# Swapping side chains in a minibinder against a CheW-like domain-containing protein

The target is a CheW-like domain-containing protein from Fundidesulfovibrio.

Target sequence, possibly a single domain of the protein: MLCVTLRAAGARFAIPARDILEVAPLVELAPLPGAPPYVAGLMNLRGRSIPVADLTVLLAGRPSRRFASTRILCAATPEGLAVGLMAERVLKTLAIDPDAVAPPGAPAAPWVTGVAGGEELVQILDVARVLPPELLRALSRTADAPDNRVPAEAVP

Starting minibinder: QELDIDAIIRAENLPDAYFDGKTITATYEGEDVTFKVIEELEDDVYHVVKIEDGKNFLIIFPKNLNQ

Folding the sequences together gives this model.
Amino acid sequence: MLCVTLRAAGARFAIPARDILEVAPLVELAPLPGAPPYVAGLMNLRGRSIPVADLTVLLAGRPSRRFASTRILCAATPEGLAVGLMAERVLKTLAIDPDAVAPPGAPAAPWVTGVAGGEELVQILDVARVLPPELLRALSRTADAPDNRVPAEAVP
Amino acid sequence: QELDIDAIIRAENLPDAYFDGKTITATYEGEDVTFKVIEELEDDVYHVVKIEDGKNFLIIFPKNLNQ
């Protein structure tokens, strides 16, 4: 299973490459008043409003540095919603053997579904659990994902 | 083996992309760009280098789009 890794606050996380929509340099984020502090704002990605979590705030309580080296990883949830993860670090590919993935052994954040690697652990992220679920539901209603059918030309 | 990457793009976000077997030419972020294809890391996932700045990209192709 090919993954892309992020580093935030001294920890290493992996996201399956097939779930990634885009990784790009930092762009301007629209403010999102009332959201938890780790929600950095909304990114406009080709007309799609994507909520962005700052992983450094989430893990260490300090903002990510906002220079050209900062990246936003956009990933799809199983429901087809897009979420963004901001991190300061260079992204790396990593092939993970699915059979080497273990459950998180110690108390782990709810957005960690597994761990892999021997001496340098990597934590497998569930991107659907990073952002508040009520925020994701609100954005899906505004982003043309209602209980009605989706136009074919709007879905790949 | 780990590879440093700078960006990831889905191929559907490069609708004018043209692949000649060695390079992909496209418009990316409003500019004409050329990607040299290095290798396929997994089915439909390619490691490429943007020639203009030497940055490493992954380009992810949709499954089963060659019908």
């Amino acid at each position: 299973m090919l993954c892309v890794t992020l580093r935030a606050a001294g920890a290493r996380f992996a996201i399956p490459a097939r779930d990634i929509l885009e990784v790009a340099p930092l762009v301007e984020l629209a403010p999102l008043p009332g959201a938890p502090p780790y929600v950095a704002g909304l990114m406009n990605l080709r007309g799609r409003s994507i909520p962005v979590a700052d992983l450094t705030v989430l893990l260490a309580g300090r903002p990510s540095r906002r220079f050209a080296s900062t990246r936003i990883l956009c990933a799809a949830t199983p429901e087809g919603l897009a979420v963004g993860l901001m991190a300061e670090r260079v992204l790396k590919t990593l092939a993970i053997d699915p059979d080497a993935v273990a459950p998180p052994g110690a108390p782990a954040a709810p957005w960690v579904t597994g761990v892999a690697g021997g001496e340098e652990l990597v934590q497998i992220l569930d991107v659907a659990r990073v952002l508040p679920p009520e925020l994701l539901r609100a954005l899906s209603r505004t982003a043309d994902a209602p209980d009605n059918r989706v136009p074919a030309e709007a879905v790949p | 083996q780990e590879l440093d990457i700078d960006a990831i793009i889905r191929a559907e976000n490069l609708p004018d992309a043209y692949f000649d077997g060695k390079t992909i030419t496209a418009t990316y972020e409003g500019e004409d760009v050329t990607f040299k294809v290095i290798e396929e890391l997994e089915d439909d996932v390619y490691h490429v280098v943007k020639i203009e700045d030497g940055k490493n990209f992954l380009i992810i192709f949709p499954k089963n789009l060659n019908q």

Nothing here is measured in a lab: every structure and every outcome is a computed prediction.

## Step 1: V45I

Introduce V45I and what you get is a predicted improvement in binding. V45, on the binder's fourth strand, rests against target L2. Isoleucine keeps that contact and also reaches target R18. Its extra carbon probably fills spare room while preserving the branched shape that suits a strand. This design becomes the current lead.

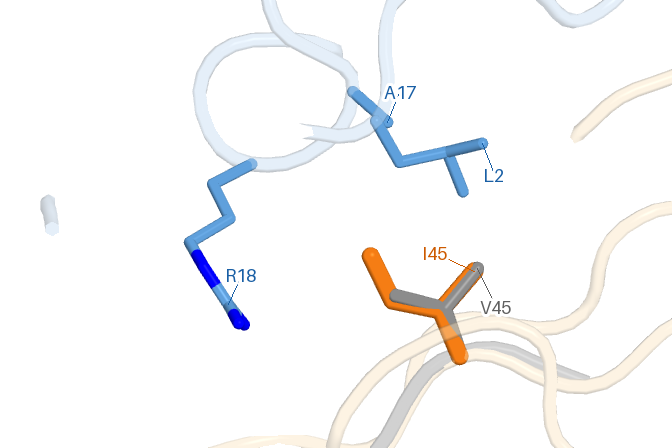
V45I beside target L2, A17 and R18, with the old side chain gray, the new one orange and the target's residues blue. Dashes in these pictures mark polar contacts in a single prediction; only those that persist from model to model count as bonds in the text.

## Step 2: I5V

I5V renders the binder less potent in its predicted binding. Binder I5 sits in the N-terminal loop, touching target V4, L91 and T93 and forming a backbone hydrogen bond with L91. Valine keeps the bond but loses the packing, apparently because it is too short to reach this largely nonpolar patch. I5 stays.

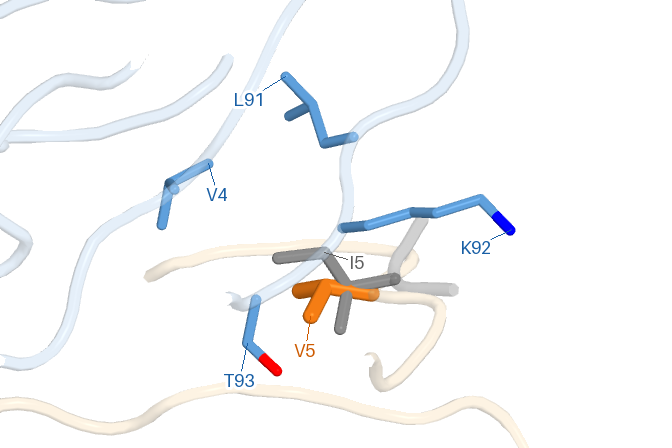
I5V with target V4, L91, K92 and T93.

## Step 3: I5Y

With I5Y, affinity for the target is expected to decrease. Tyrosine still meets target L91 and T93, but the V4 contact and the backbone bond to L91 disappear, and binder L3 loses its hydrogen bonds to target T93. The ring seems to push the loop out of alignment. New salt bridges, from binder D4 and D6 to target R89 and R71 respectively, do not compensate, and the swap is dropped.

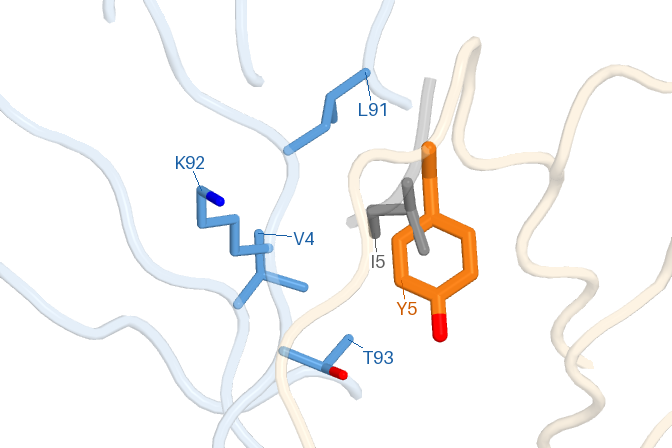
I5Y with target V4, L91, K92 and T93.

## Step 4: D4E and I8Q

If we introduce D4E and I8Q, what we see is tighter predicted binding. In the binder's loop, E4 gives up the salt bridge and packing that D4 has with target K92 and lies against V90 instead. On the first strand, Q8 keeps isoleucine's contacts with target I20 and V23, including the backbone bond to V23. It loses target V4, but its amide adds a hydrogen bond to the backbone of target A17. Nearby, binder I5 loses touch with target T93.

The new bond may outweigh these losses, though neither swap is tested alone. Both enter the current lead.

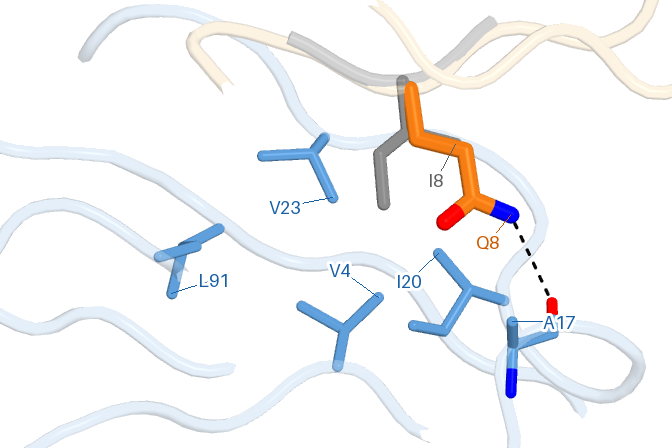
I8Q among target V4, A17, I20, V23 and L91.

## Step 5: L3A

Relative to the current lead, L3A is predicted to render the binder far less potent. Alanine preserves this loop position's backbone hydrogen bonds to target T93 but cannot cover that residue as leucine does. The backbone pairing therefore appears to need a larger side chain to support it. The swap is discarded.

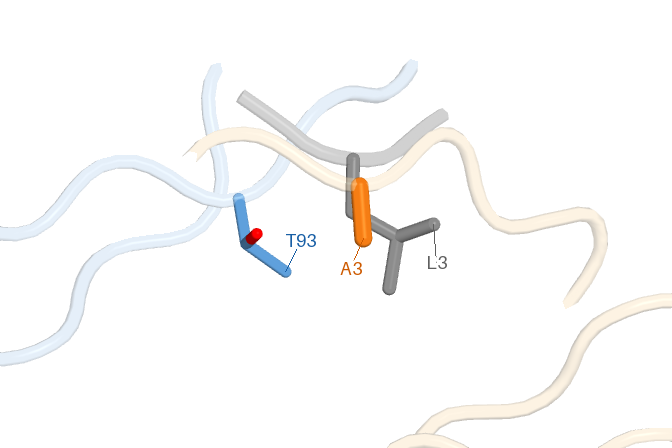
L3A next to target T93.

## Step 6: L41P

Introduce L41P and what you get is a steep decline in predicted binding. L41, on the binder's third strand, leans on target L2, and with proline there the binder can no longer be placed reliably. Proline lacks a backbone NH and fits strands poorly, so it may disturb the fold as well as the contact. L41 remains.

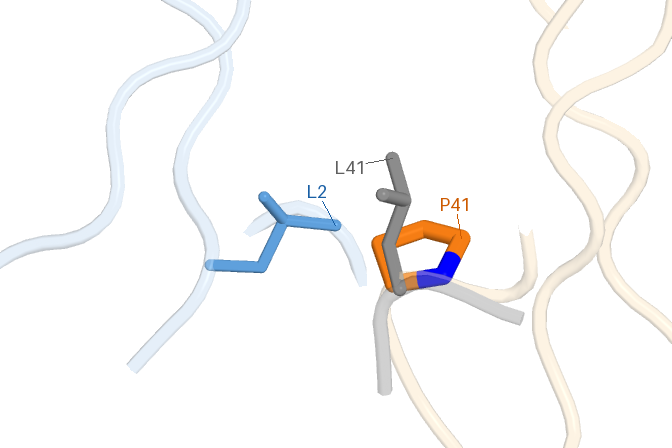
L41P near target L2, laid onto the earlier design's pose.

## Step 7: E4D, E42Y and D43L

Together, E4D, E42Y and D43L render the binder much less potent in the prediction. In the current lead, E4 touches target V90, and D43 hydrogen-bonds through its backbone to target R18. Binder E42, on the third strand, lies against target L2, bonds to its backbone and forms a salt bridge with R18.

The variant has no dependable binding arrangement and is set aside. Tyrosine cannot supply the salt bridge, which is one plausible cause, but the three effects cannot be separated.

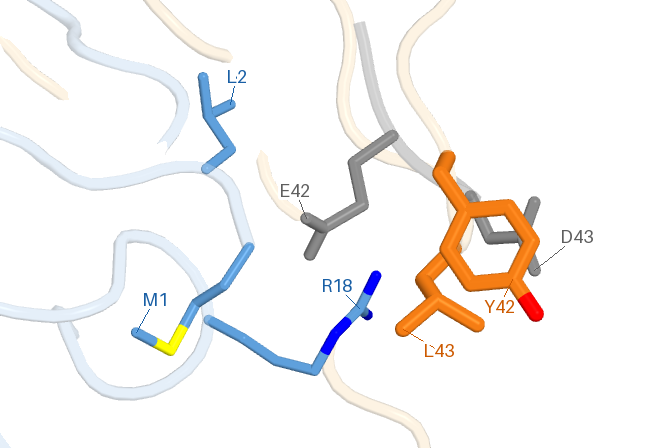
E42Y and D43L with target M1, L2 and R18, overlaid on the earlier design's pose.

## Step 8: E4M, Q8N and R10Y

In the event of E4M, Q8N and R10Y, computed affinity falls sharply. The swaps affect binder E4, beside target V90, and two first-strand residues that bond to the target's backbone: Q8 at A17, and R10 at R18 and I20. R10 also lies along target L21.

How the variant would dock is uncertain. Asparagine may fall short of its partner, and tyrosine cannot copy arginine's several hydrogen bond donors. None of the swaps is kept.

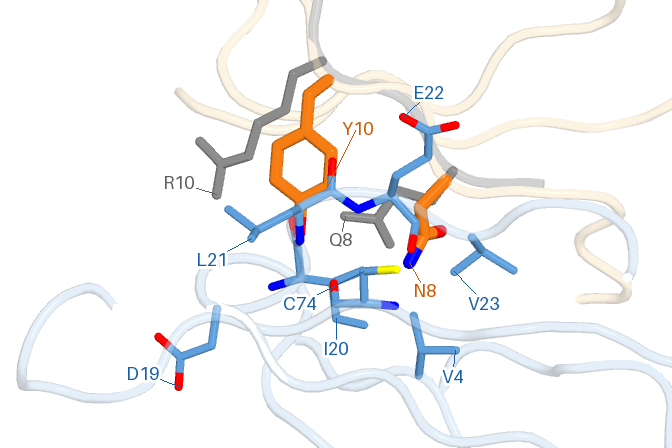
Q8N and R10Y on the earlier design's pose, with target residues including V4, I20, L21 and V23.

## Step 9: E2L and E29S

If we introduce E2L and E29S, we see far looser modelled binding. Binder E2 forms a salt bridge with target R12 and touches L94, whereas binder E29, in another loop, has no lasting target contact. No trustworthy complex emerges. Losing the charge opposite R12 is the more direct explanation, although an indirect effect of E29S remains possible. Both glutamates stay.

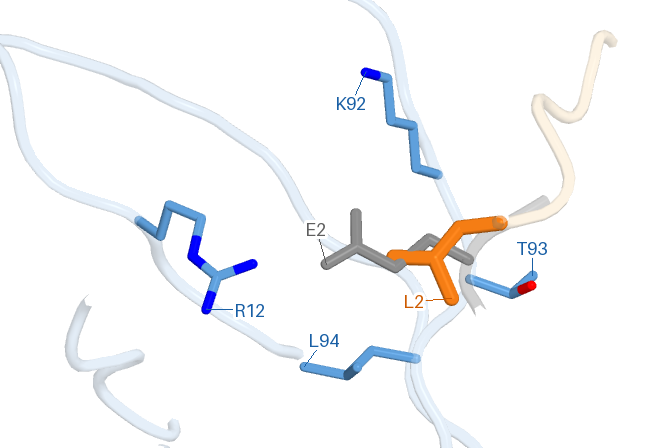
E2L with target R12, K92, T93 and L94.

## Step 10: I5W

I5W is expected to leave the binder far less potent than the current lead. Binder I5 fits against target V4 and L91 while pairing with the L91 backbone. Tryptophan yields no convincing placement, probably because its double ring is too bulky for a spot where the two backbones come so close. Isoleucine is retained.

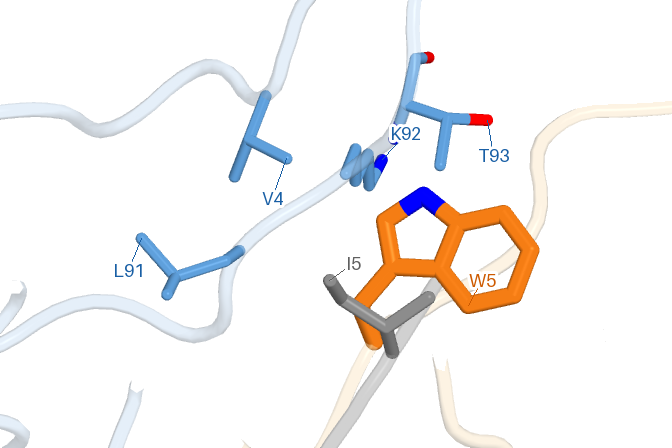
I5W overlaid on the earlier design's pose, beside target V4, L91, K92 and T93.

## Step 11: I5V and N13E

Introduce I5V with N13E and the result is a large predicted loss of binding. The current lead uses I5 to contact target V4 and L91, and loop residue N13 to contact target R46. Glutamate could in principle pair with that arginine, but the variant finds no reliable position. Valine's short reach may again contribute, as in step 2, while the share due to N13E is unknown. The pair is rejected.

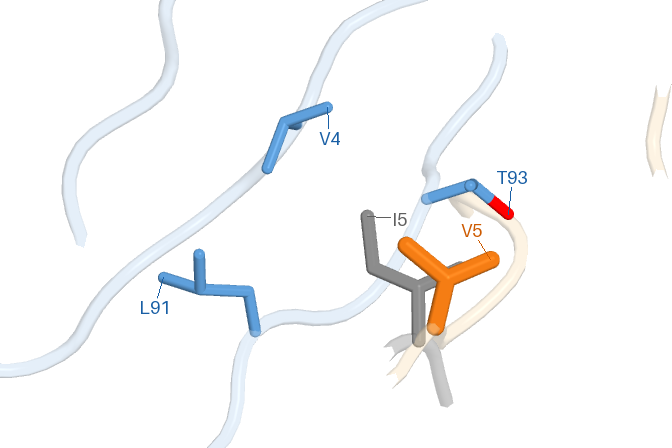
I5V on the earlier design's pose, with target V4, L91 and T93.

## Step 12: L3I

L3I renders the binder more potent, according to the prediction. Like leucine, isoleucine sits against target T93 and maintains the backbone hydrogen bonds to it, so the contacts do not explain the gain. Branching close to the backbone may favor the extended shape that pairs with the target's strand. I3 joins the current lead.

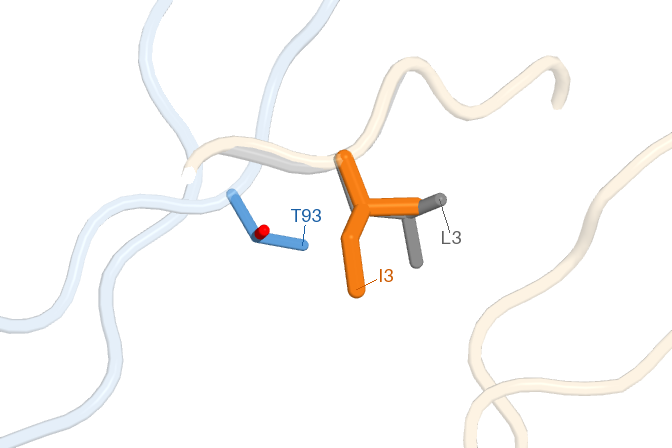
L3I next to target T93.

## Step 13: E2L and L41Y

With E2L and L41Y, affinity is expected to drop a long way. Binder E2 pairs with target R12 and touches K92 and L94, while binder L41 meets target L2. The variant cannot be docked with any certainty and is dropped. This second setback involving E2L fits a role for the salt bridge, but tyrosine could also crowd target L2.

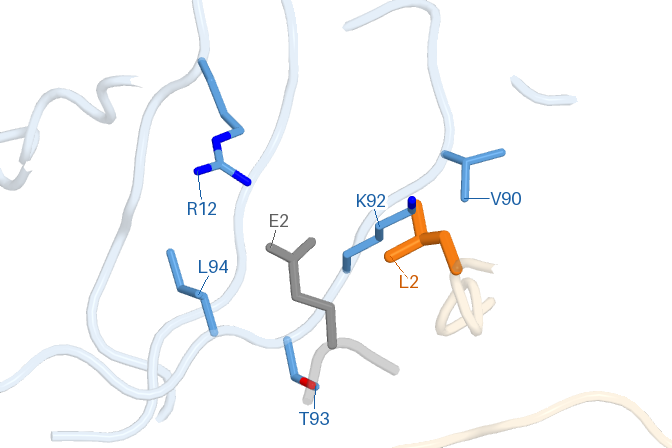
E2L laid onto the earlier design's pose, with target R12, V90, K92, T93 and L94.

## Step 14: E2T and E4I

If we introduce E2T and E4I, what we see is much looser predicted binding. Threonine cannot replace binder E2's salt bridge to target R12, and isoleucine removes a second negative charge beside target V90. No clear binding mode remains. The loop may need acidic residues to complement target R12 and K92, though neither swap is isolated. The current lead stands.

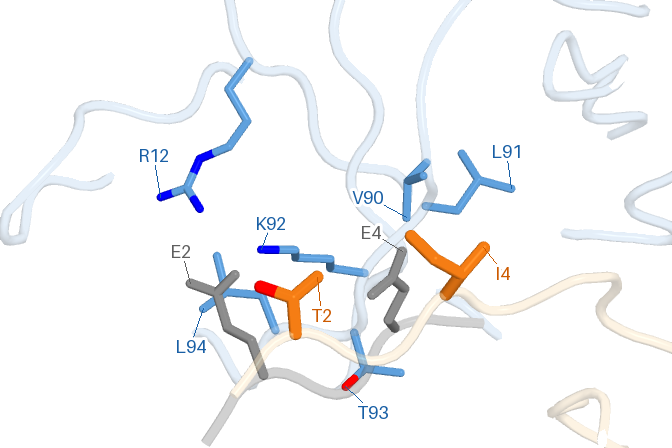
E2T and E4I on the earlier design's pose, with target R12 and V90 through L94.

## Step 15: I3K

Compared with the current lead, I3K is predicted to make the binder less potent. Lysine preserves the backbone bonds to target T93 but loses isoleucine's side-chain contact with it. As with alanine in step 5, hydrogen bonds alone seem insufficient, and a flexible, charged chain is a poor substitute for a compact hydrophobic one. I3 stays.

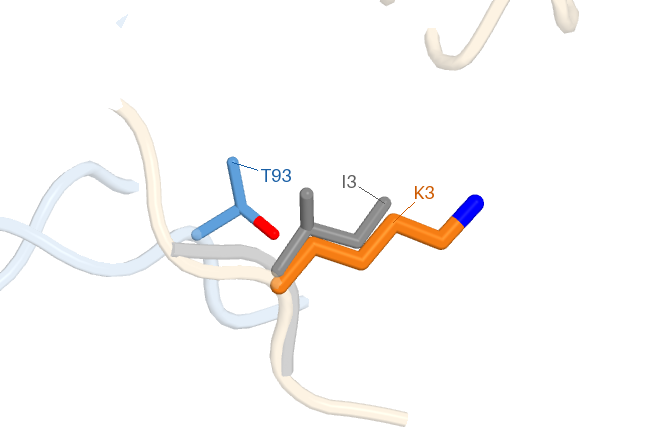
I3K next to target T93.

## Step 16: H47F

Introduce H47F and you get essentially no shift in predicted binding. Neither histidine nor phenylalanine at this position on the binder's fourth strand makes a persistent contact with the target, which probably explains the indifference. The swap is not adopted at this step.

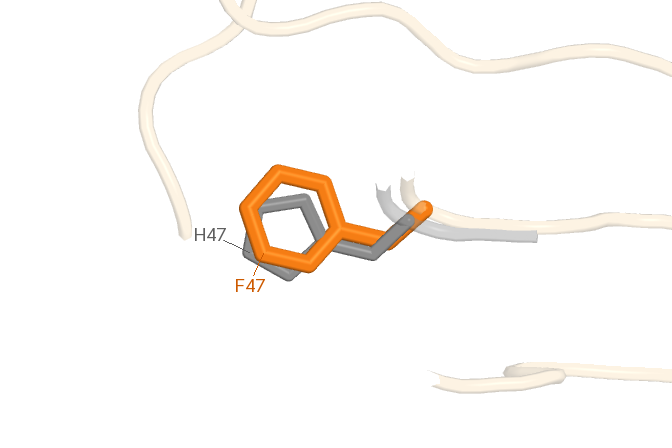
H47F, with no target residue close enough to be drawn.

## Step 17: E4L, I5W and I60M

E4L, I5W and I60M render the binder far less potent as modelled. In the current lead, E4 meets target V90, I5 meets target V4 and L91, and I60, on the fifth strand, only grazes target A17, R18 and I20. The variant has no credible fit and is discarded. I5W causes a large loss alone in step 10, so it may be enough to account for this one.

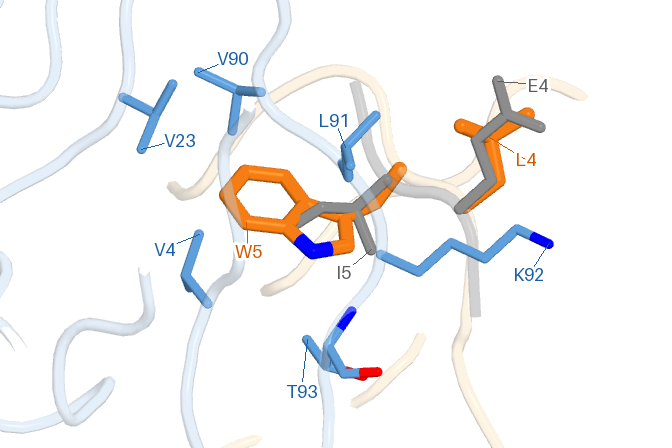
I5W and E4L with target V4, V23 and V90 through T93.

## Step 18: I3Y, A7K and L58P

In the event of I3Y, A7K and L58P, predicted affinity decreases greatly. Binder I3 and L58 both rest on target T93, while binder A7, on the first strand, just brushes target V23. The variant's position is unresolved. Proline could disrupt the fifth strand, tyrosine could crowd the loop, and lysine brings positive charge toward target R71. Any of these might matter, and none is carried forward.

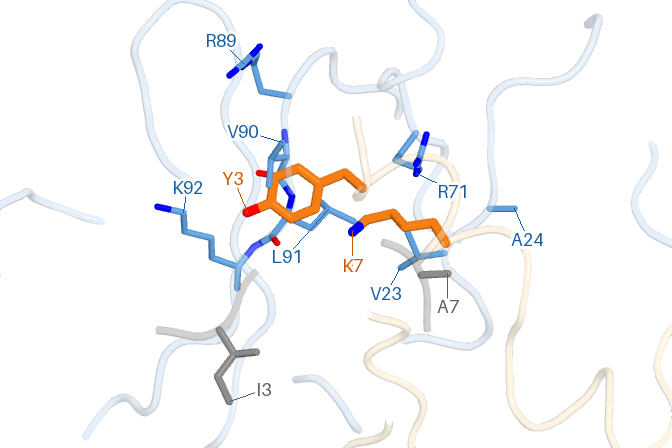
I3Y and A7K on the earlier design's pose, with target residues including V23, R71, R89 and K92.

## Step 19: I9V, D43K and H47F

If we introduce I9V, D43K and H47F, we see tighter computed binding. On the binder's first strand, V9 skims target E22 just as I9 does. Binder K43 keeps its loop's hydrogen bond to target R18, which uses the backbone and so can survive a charge reversal. Binder F47 still has no stable target contact.

The contacts leave the gain unexplained. H47F alone is neutral, which points toward I9V, D43K or a combined effect. All three are kept.

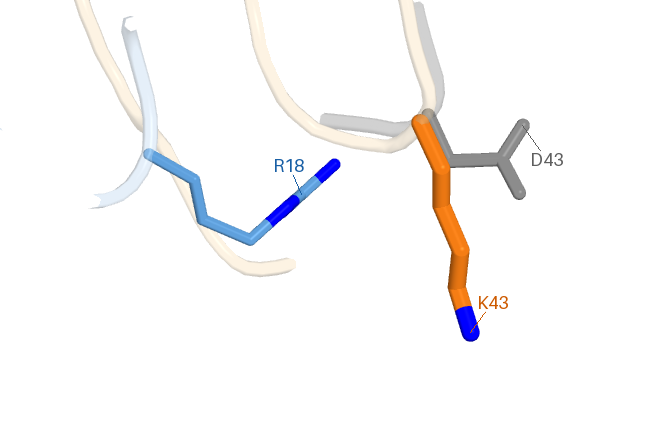
D43K next to target R18.

## The resulting design

The design from step 19 is the best overall, with a confidently modelled interface and far better predicted binding than the start. It carries L3I, D4E, I8Q, I9V, D43K, V45I and H47F.

Final sequence: QEIEIDAQVRAENLPDAYFDGKTITATYEGEDVTFKVIEELEKDIYFVVKIEDGKNFLIIFPKNLNQ

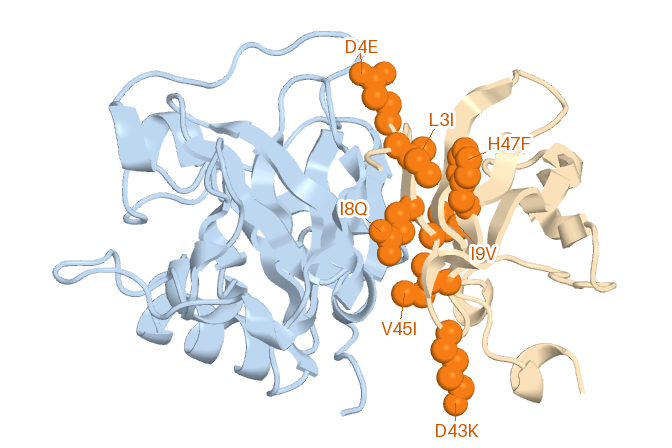
The whole final complex, with the target pale blue, the binder pale orange and the side chains that differ from the start as orange spheres.

## What this target wants from a binder

The predictions favor an N-terminal loop that pairs its backbone with target L91 and T93, supported by branched hydrophobic side chains. At binder position 3, isoleucine does better than leucine, while alanine and lysine lose the packing. At position 5, isoleucine beats both the smaller valine and the larger tyrosine and tryptophan. Glutamate at position 2, opposite target R12, also appears useful, although it is only ever replaced alongside other swaps.

On the binder's first strand, the favored designs use long polar side chains, Q8 and R10, to reach the target backbone at A17, R18 and I20, while Q8's own backbone pairs with target V23. Around target L2 and R18, they combine hydrophobic L41 and I45 with acidic E42. The case for Q8, R10 and E42 rests on their contacts and on grouped swaps, so it is less direct than the case for I3, I5 and I45.

Binder positions 9, 43 and 47 have some room for change. The predictions argue against proline in the contacting strands, aromatic rings at position 5, and stripping the N-terminal loop of its negative charges.